Designing a helical minibinder against a Bradyrhizobium N-acetyltransferase

An aspartate on one strand of the target, an N-acetyltransferase from Bradyrhizobium, marks the site: it places a negative charge beside backbone groups available for hydrogen bonding. All structures and binding outcomes here are computed predictions, not measurements.

Target sequence: MPHATLEIRLLTRADAAIYRRIRLEALAAHPEAFASTFAREQEKPLPWFEERLTISDVFGAFIAGELVGVAGFWRQDGLQTMHKADLWGMYVRSSAGRSGVGRRLVDTVVAHAAKHVEKLQLSVASQNEPALRLYRAAGFVEYGREVKALKQNGRYFDEVLMKMFVDGSGK

Starting binder: NEEIKKMLRKMIDFLQNIRAVLYAELSELERELKENNEKDKKGGKKSKDKARELERKMREVQAKISFLSSIISVLRVMLRALLRQ

The predicted pose of the binder on its target:
């Protein structure tokens, strides 16, 4: 088959339906990786997903016109915290996992963050070694660990807390 | 107030659509610059002049994106505060 070009772009309200589909796919595939659940979001109507695309920046990765990955950027609201943002909701469909999509999404969010904030943060399940390697390679460093960050079906999952200063400060 | 939330959603949506078009333009300029640089086997003056022009256009588009993003950020803070009520 011909090599398909990877395109990354911001999702807008008009993309709510495809965003809903990949978001629910992510929650079903990796319930331990997110602070929300398939069951909770499955019941939300389309306008709920439209609102999420209205109040935050979500980048989508497309191959052959198909949405195969997402990563969100959420600038913090407070006057004392608005110099910071969170990378959240990162997911790449397994069929696209070896094509560099994950790194391209992370790099896109980092470049976006550098225009708007001083610090980009994220949390990631401590057992998610592929994601930890991805974020370290992109330049994130660990600053903490939240023990028992998530509880699912009687199991606890720790989260590694990571950061990057995107303004060149190095702190 | 529901009417203020509706207005903010419309304003954010409008600006986000404009910003999405600008990001698409930036992506196209980035592709053109990459192709131009890959064709420059001898470092010719025409290729270097084209690269400078593309880079200038990219900076102009990036400035527009940054300006719109600043406005969107303020509107989002307002909307998110109303949604918490």
């Amino acid at each position: 088959m011909p090599h398909a070009t990877l395109e990354i772009r911001l999702l807008t309200r008009a993309d709510a339906a495809i965003y809903r589909r990949i978001r629910l796919e992510a929650l079903a595939a990796h319930p331990e990786a997110f602070a929300s659940t398939f069951a909770r979001e499955q019941e939300k109507p389309l306008p709920w997903f439209e609102e999420r695309l209205t109040i935050s920046d979500v980048f989508g990765a497309f191959i052959a016109g198909e949405l195969v990955g997402v990563a969100g950027f959420w600038r913090q609201d407070g006057l004392q915290t608005m110099h910071k943002a969170d990378l959240w909701g990162m997911y790449v469909r397994s069929s696209a996992g070896r094509s560099g999509v994950g790194r391209r999404l992370v790099d896109t969010v980092v470049a976006h963050a550098a225009k708007h904030v001083e610090k980009l943060q994220l949390s990631v399940a401590s057992q998610n070694e592929p994601a930890l390697r991805l974020y370290r390679a992109a330049g994130f460093v660990e600053y903490g660990r939240e023990v028992k960050a998530l509880k699912q079906n009687g199991r606890y999952f720790d989260e590694v807390l990571m950061k990057m200063f995107v303004d060149g400060s190095g702190k | 107030n529901e009417e203020i939330k509706k207005m903010l959603r419309k304003m954010i949506d409008f600006l986000q659509n404009i910003r999405a078009v600008l990001y698409a333009e930036l992506s196209e300029l980035e592709r053109e610059l990459k192709e131009n640089n890959e064709k420059d086997k001898k470092g010719g003056k025409k290729s270097k002049d084209k690269a400078r022009e593309l880079e200038r256009k990219m900076r102009e588009v990036q400035a527009k994106i940054s300006f719109l993003s600043s406005i969107i950020s303020v509107l989002r803070v307002m909307l998110r505060a109303l949604l918490r009520q």

That aspartate is the target's Asp57, and it forms salt bridges with Arg19 on the binder's first helix and Arg76 on its second. The first helix also meets target Leu10, Arg13, Glu51, Thr54 and His112, while the second reaches target Ile55, Trp74, Arg75 and Asp77. Every mutation is in the binder, and each trial is built on and compared with the best design so far.

1. N17Q/S66Y ranks lower and is dropped. On the first helix, Gln17 loses the light touch that Asn17 has with target Thr12. On the second, Tyr66 only grazes target Lys115 and His116, so the ring seems to add bulk with little packing in return. Such faint contacts do not show which mutation is responsible.

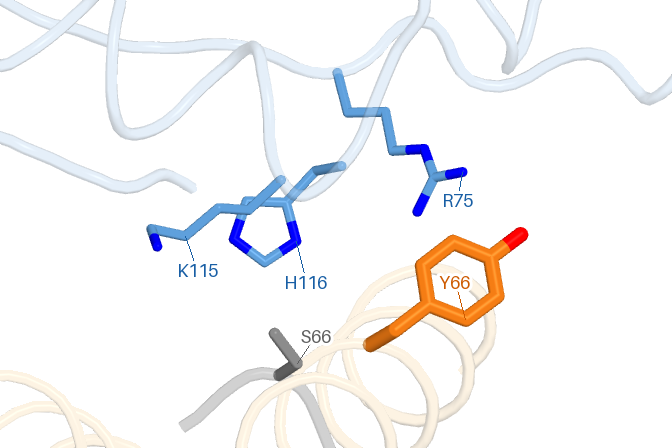
S66Y is shown with the old side chain in gray, the new one in orange, and target Arg75, Lys115 and His116 in blue. The close-ups each come from a single predicted structure, whose polar contacts are dashed; the text follows the consensus of the predictions, so the two can differ.

2. R9Y/D13N/S66R/R80P is predicted to weaken binding greatly, and the variant cannot be placed reliably on the target. Beforehand, binder Arg9, Asp13 and Arg80 pair with target Glu51, Arg13 and Asp77, respectively. All those binder charges go, and proline may also distort the second helix, but no single cause is isolated.

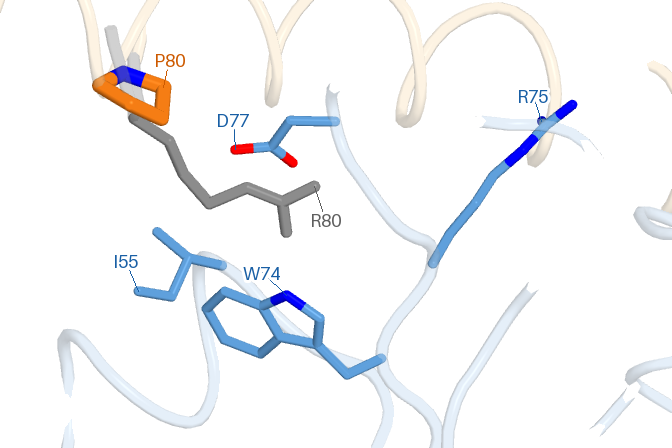
R80P is laid onto the earlier design's pose beside target Ile55, Trp74, Arg75 and Asp77.

3. R76K alone brings a large predicted loss, leaving no dependable binding mode. Binder Arg76 pairs with target Asp57, hydrogen-bonds to the backbone of Thr54 and Ser56, and lies against Ile55. Lysine keeps the positive charge, which suggests that the site needs arginine's reach and its flat guanidinium group, able to donate hydrogen bonds across a wider span.

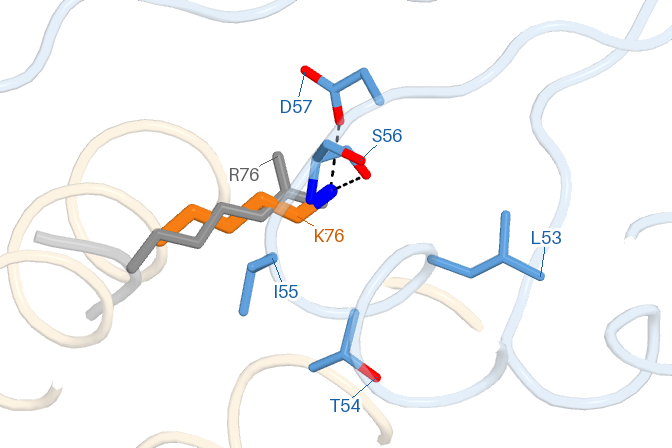
R76K is shown with target Leu53, Thr54, Ile55, Ser56 and Asp57.

4. R9F/R19P/A20G/R80H ranks far lower, and its position on the target is uncertain. It removes the binder arginines that pair with target Glu51, Asp57 and Asp77, sparing Arg76. It also puts proline and glycine, both poor helix formers, side by side in the first helix. Either effect could account for the result.

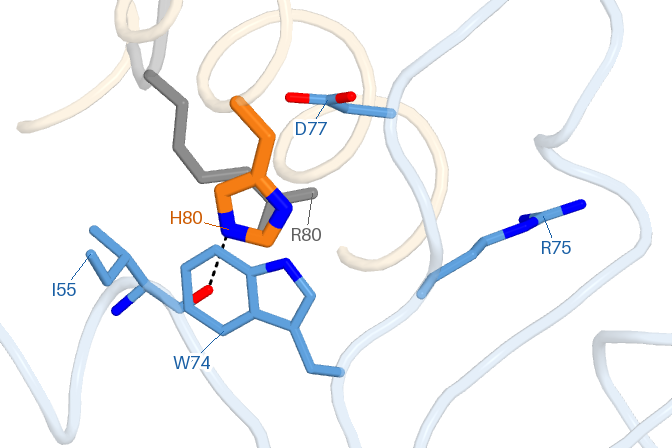
R80H appears beside target Ile55, Trp74, Arg75 and Asp77.

5. L83E leaves the ranking about the same and is not kept. Near the end of the second helix, Leu83 rests against target Glu51, whereas Glu83 brings a like charge close to it. Elsewhere, binder Leu79 and Arg80 lose their packing against target Ile55, while binder Gln16 and Arg76 gain hydrogen bonds. These changes may offset one another.

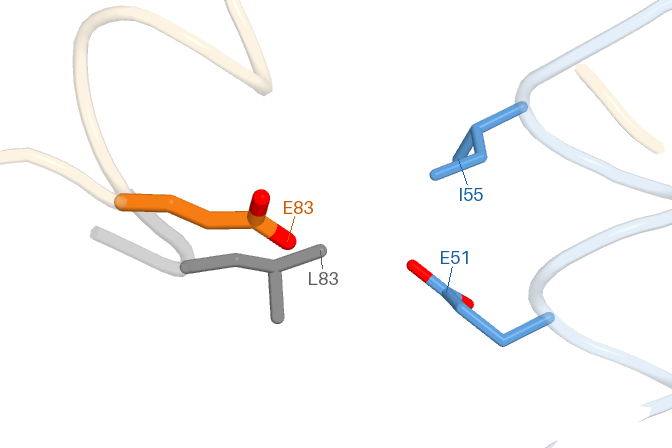
L83E is drawn with target Glu51 and Ile55.

6. D13N ranks higher and becomes the best design so far. On the first helix, Asp13 forms a salt bridge with target Arg13. Neutral Asn13 gives that up but still lies against the arginine, and it adds packing and a hydrogen bond to target Thr54. Reaching the threonine appears to be worth more here than the charge pair.

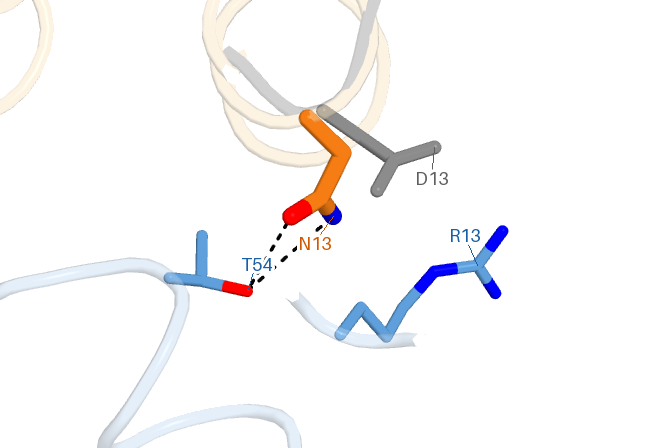
D13N is shown with target Arg13 and Thr54.

7. A20S/S73Y is predicted to strengthen binding, and both mutations are carried forward. On the second helix, Ser73 hydrogen-bonds to target Arg75. The larger Tyr73 packs against target Arg75 and Met82 and bonds to the backbone of Gln76. Binder Ser20, like the alanine before it, only brushes target Thr12, so the tyrosine is the likelier contributor, although it is not tested alone.

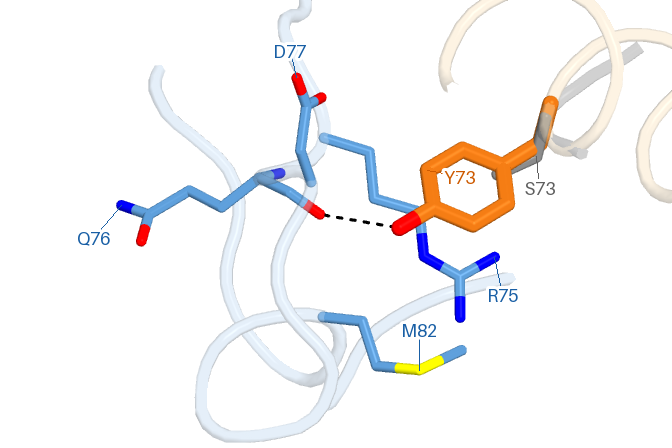
S73Y appears among target Arg75, Gln76, Asp77 and Met82.

8. R19S/S69E/L79Q/R80Q is expected to hurt badly, and no credible complex emerges. The binder gives up the salt bridges from its Arg19 and Arg80 to target Asp57 and Asp77, along with a hydrophobic leucine facing target Ile55. Removing positive charge while adding a glutamate probably suits this acidic stretch poorly.

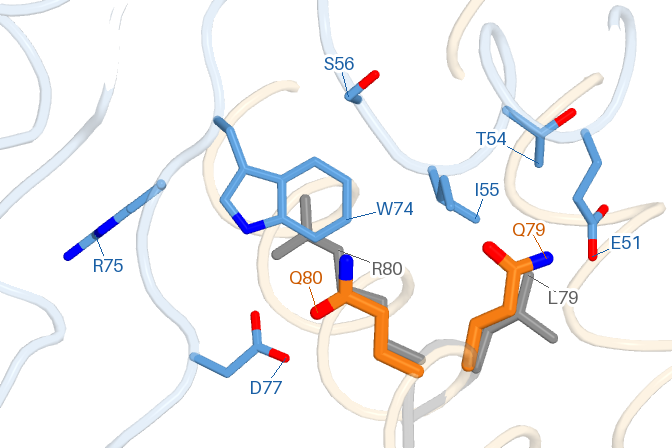
R80Q and L79Q are laid onto the earlier design's pose near target Ile55, Trp74, Arg75 and Asp77.

9. Y23F makes little difference to predicted binding, so the tyrosine stays. At this stage binder Tyr23, on the first helix, packs against target Leu10 without its initial hydrogen bond to His112. Phe23 keeps that packing, suggesting that the ring is enough in this arrangement.

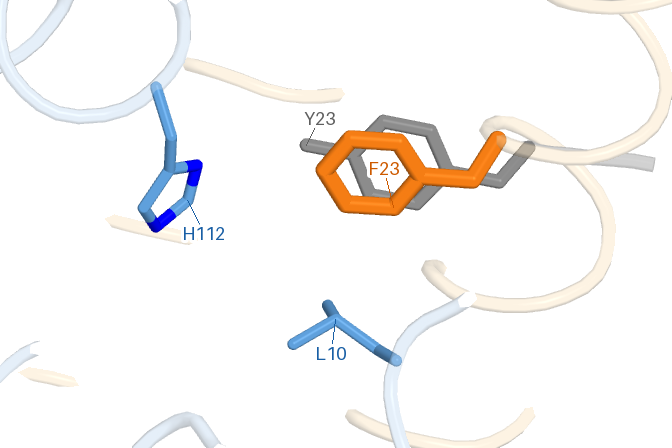
Y23F is shown beside target Leu10 and His112.

10. I12L/Y23F/R76K/R80E gives a large predicted loss, with no trustworthy placement. It includes R76K, which was very damaging alone and may suffice as an explanation. R80E could add to the cost by putting a negative charge where the binder had paired with target Asp77.

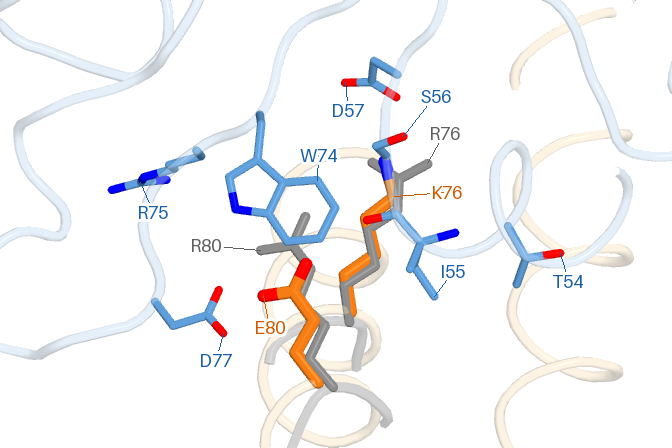
R76K and R80E are overlaid on the earlier design's pose with target Ile55, Asp57, Trp74 and Asp77.

11. I12T/Y23F/R76H/R80Y ranks far lower and has no well-defined bound position. Histidine and tyrosine are mostly uncharged, so they are unlikely to replace the second helix's salt bridges to target Asp57 and Asp77. Binder Thr12 also offers less hydrophobic surface to target Thr54 than isoleucine does.

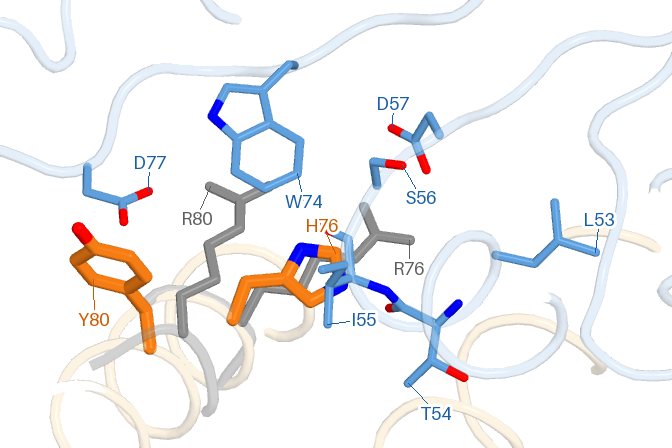
R76H and R80Y are set on the earlier design's pose beside target Ile55, Asp57, Trp74 and Asp77.

12. I12V/Q16E/R19D/R76Y is predicted to weaken binding sharply, leaving the complex unresolved. Target Asp57 loses its arginine partners on both binder helices. New acids at binder positions 16 and 19 would lie near that aspartate and probably repel it.

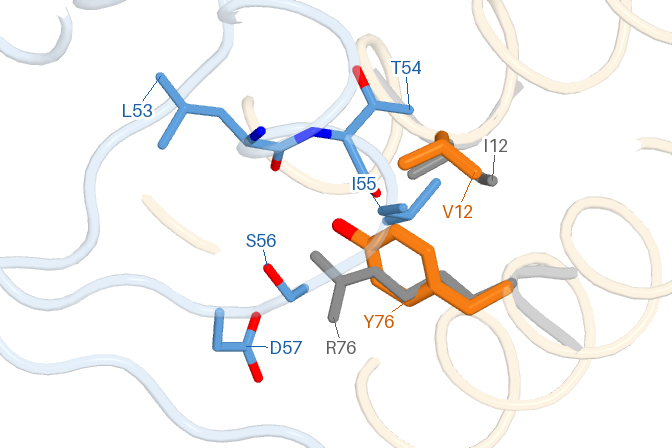
R76Y and I12V are laid onto the earlier design's pose along target Leu53 through Asp57.

13. N13S/N17T/Y23F/V74G is expected to hurt and is set aside. The shorter binder Ser13 loses the hydrogen bond to target Thr54 and scarcely reaches target Arg13, while binder Phe23 still meets target Leu10. Binder position 74 has no lasting target contact either way, but glycine there may destabilize the second helix.

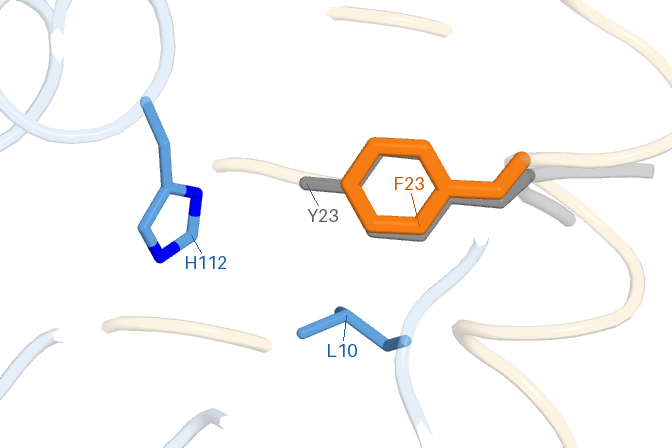
Y23F is drawn with target Leu10 and His112.

14. N13D/Q16N/E30T/R31N brings a large predicted gain, and all four mutations are kept. Where binder Gln16 bonded to the backbone of target Leu53, Asn16 bonds to that of target Leu11. Farther along the first helix, previously unengaged positions join in: Thr30 packs against target Arg104, and Asn31 hydrogen-bonds to that arginine and to the backbone of target Leu6. Binder Ser20 gains a bond to the backbone of target Leu10, and the restored Asp13 keeps the bond to target Thr54. The helix seems to fit better along this stretch of target backbone, though no one mutation can take the credit.

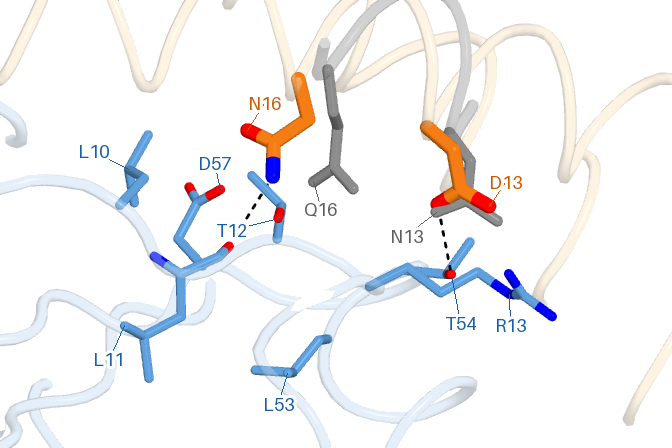
Q16N and N13D are shown with target Leu10, Leu11, Arg13, Leu53 and Thr54.

15. R9Q/S66N/S70Y/Y73H ranks far lower. Binder Gln9 loses the salt bridge to target Glu51, and binder Asp13 and Asn16 lose their hydrogen bonds to target Thr54 and Leu11. On the second helix, His73 preserves the tyrosine's contacts and Tyr70 adds packing against target Met82. The damage therefore seems to fall on the first helix, whichever mutation causes it.

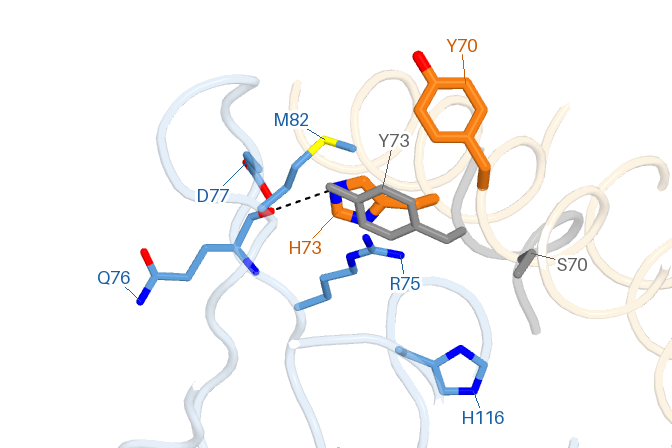
Y73H and S70Y appear with target Arg75, Gln76, Asp77, Met82 and His116.

16. I12N/S27K/R76H/L83K is expected to hurt severely, and it yields no reliable complex. Losing binder Arg76 is again a likely cause. In addition, binder Ser27 sits against target Glu7 and Ile8, bonding to the latter's backbone and to target Arg104. A long, positive lysine would probably crowd that spot and repel the arginine.

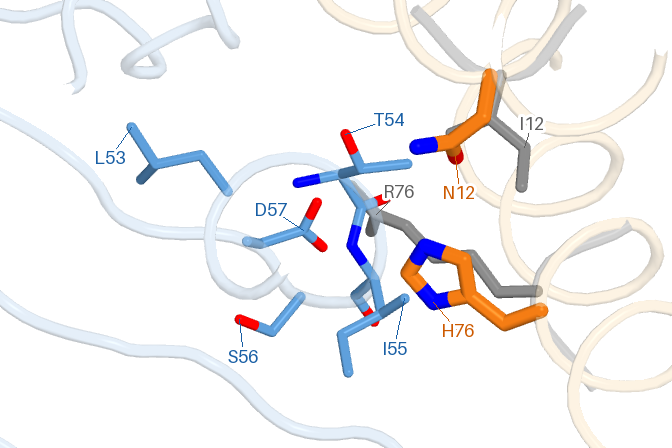
R76H and I12N are overlaid on the earlier design's pose along target Leu53 through Asp57.

17. K34L/S66A ranks about level with the best design so far and is not adopted. Binder Leu34 removes a positive charge near target Arg104 but hardly reaches that residue. Binder Ala66 packs against target Lys115, which serine only skimmed. Both changes look chemically reasonable, yet they may be too peripheral to matter.

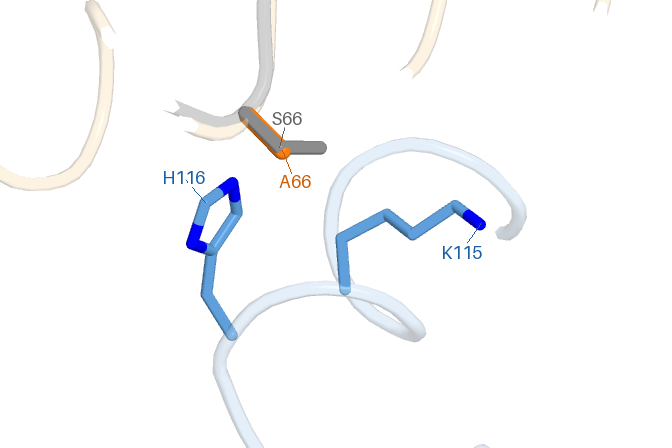
S66A is shown beside target Lys115 and His116.

18. D13N/Y23F/N37E/S66A produces a large predicted loss, with no convincing bound arrangement. In the best design so far, Tyr23 packs against target Arg9, Leu10, Phe59 and His112 and hydrogen-bonds to the histidine, so its hydroxyl may matter more than in trial 9. Still, D13N helped earlier and binder Asn37 makes no stable target contact, so the contacts do not fully explain the drop.

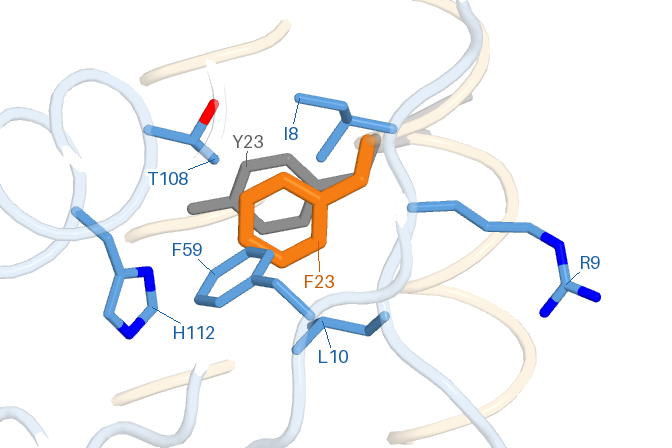
Y23F is laid onto the earlier design's pose among target Arg9, Leu10, Phe59 and His112.

The overall best is the design from trial 14, which ranks far higher than the start and has a confidently predicted interface. It carries Q16N/A20S/E30T/R31N/S73Y, with position 13 back at aspartate.

Final binder: NEEIKKMLRKMIDFLNNIRSVLYAELSELTNELKENNEKDKKGGKKSKDKARELERKMREVQAKISFLSSIIYVLRVMLRALLRQ

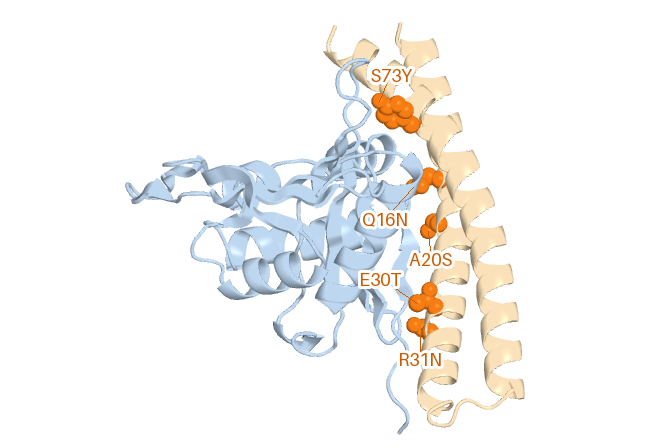
The whole final complex shows the target in pale blue, the binder in pale orange, and side chains that differ from the start as orange spheres.

The predictions favor a binder that meets this target's acids with arginines: positions 19 and 76 for target Asp57, 80 for target Asp77, and 9 for target Glu51. The evidence is clearest at 76, where even lysine is predicted to bind far more weakly; the others change only alongside further mutations.

Along the first helix, the favored pattern is short polar side chains at 16, 20, 27 and 31 that bond to the target's backbone, with a hydrogen-bonding partner for target Thr54 at 13. Tyrosines at binder positions 23 and 73 combine packing with hydrogen bonding, and binder Ile12 and Leu79 cover target Thr54 and Ile55. The predictions argue against replacing the interface arginines, facing the target's aspartates with acids, or putting proline or glycine inside the helices. They also suggest rechecking any tolerated mutation once the contacts around it have shifted.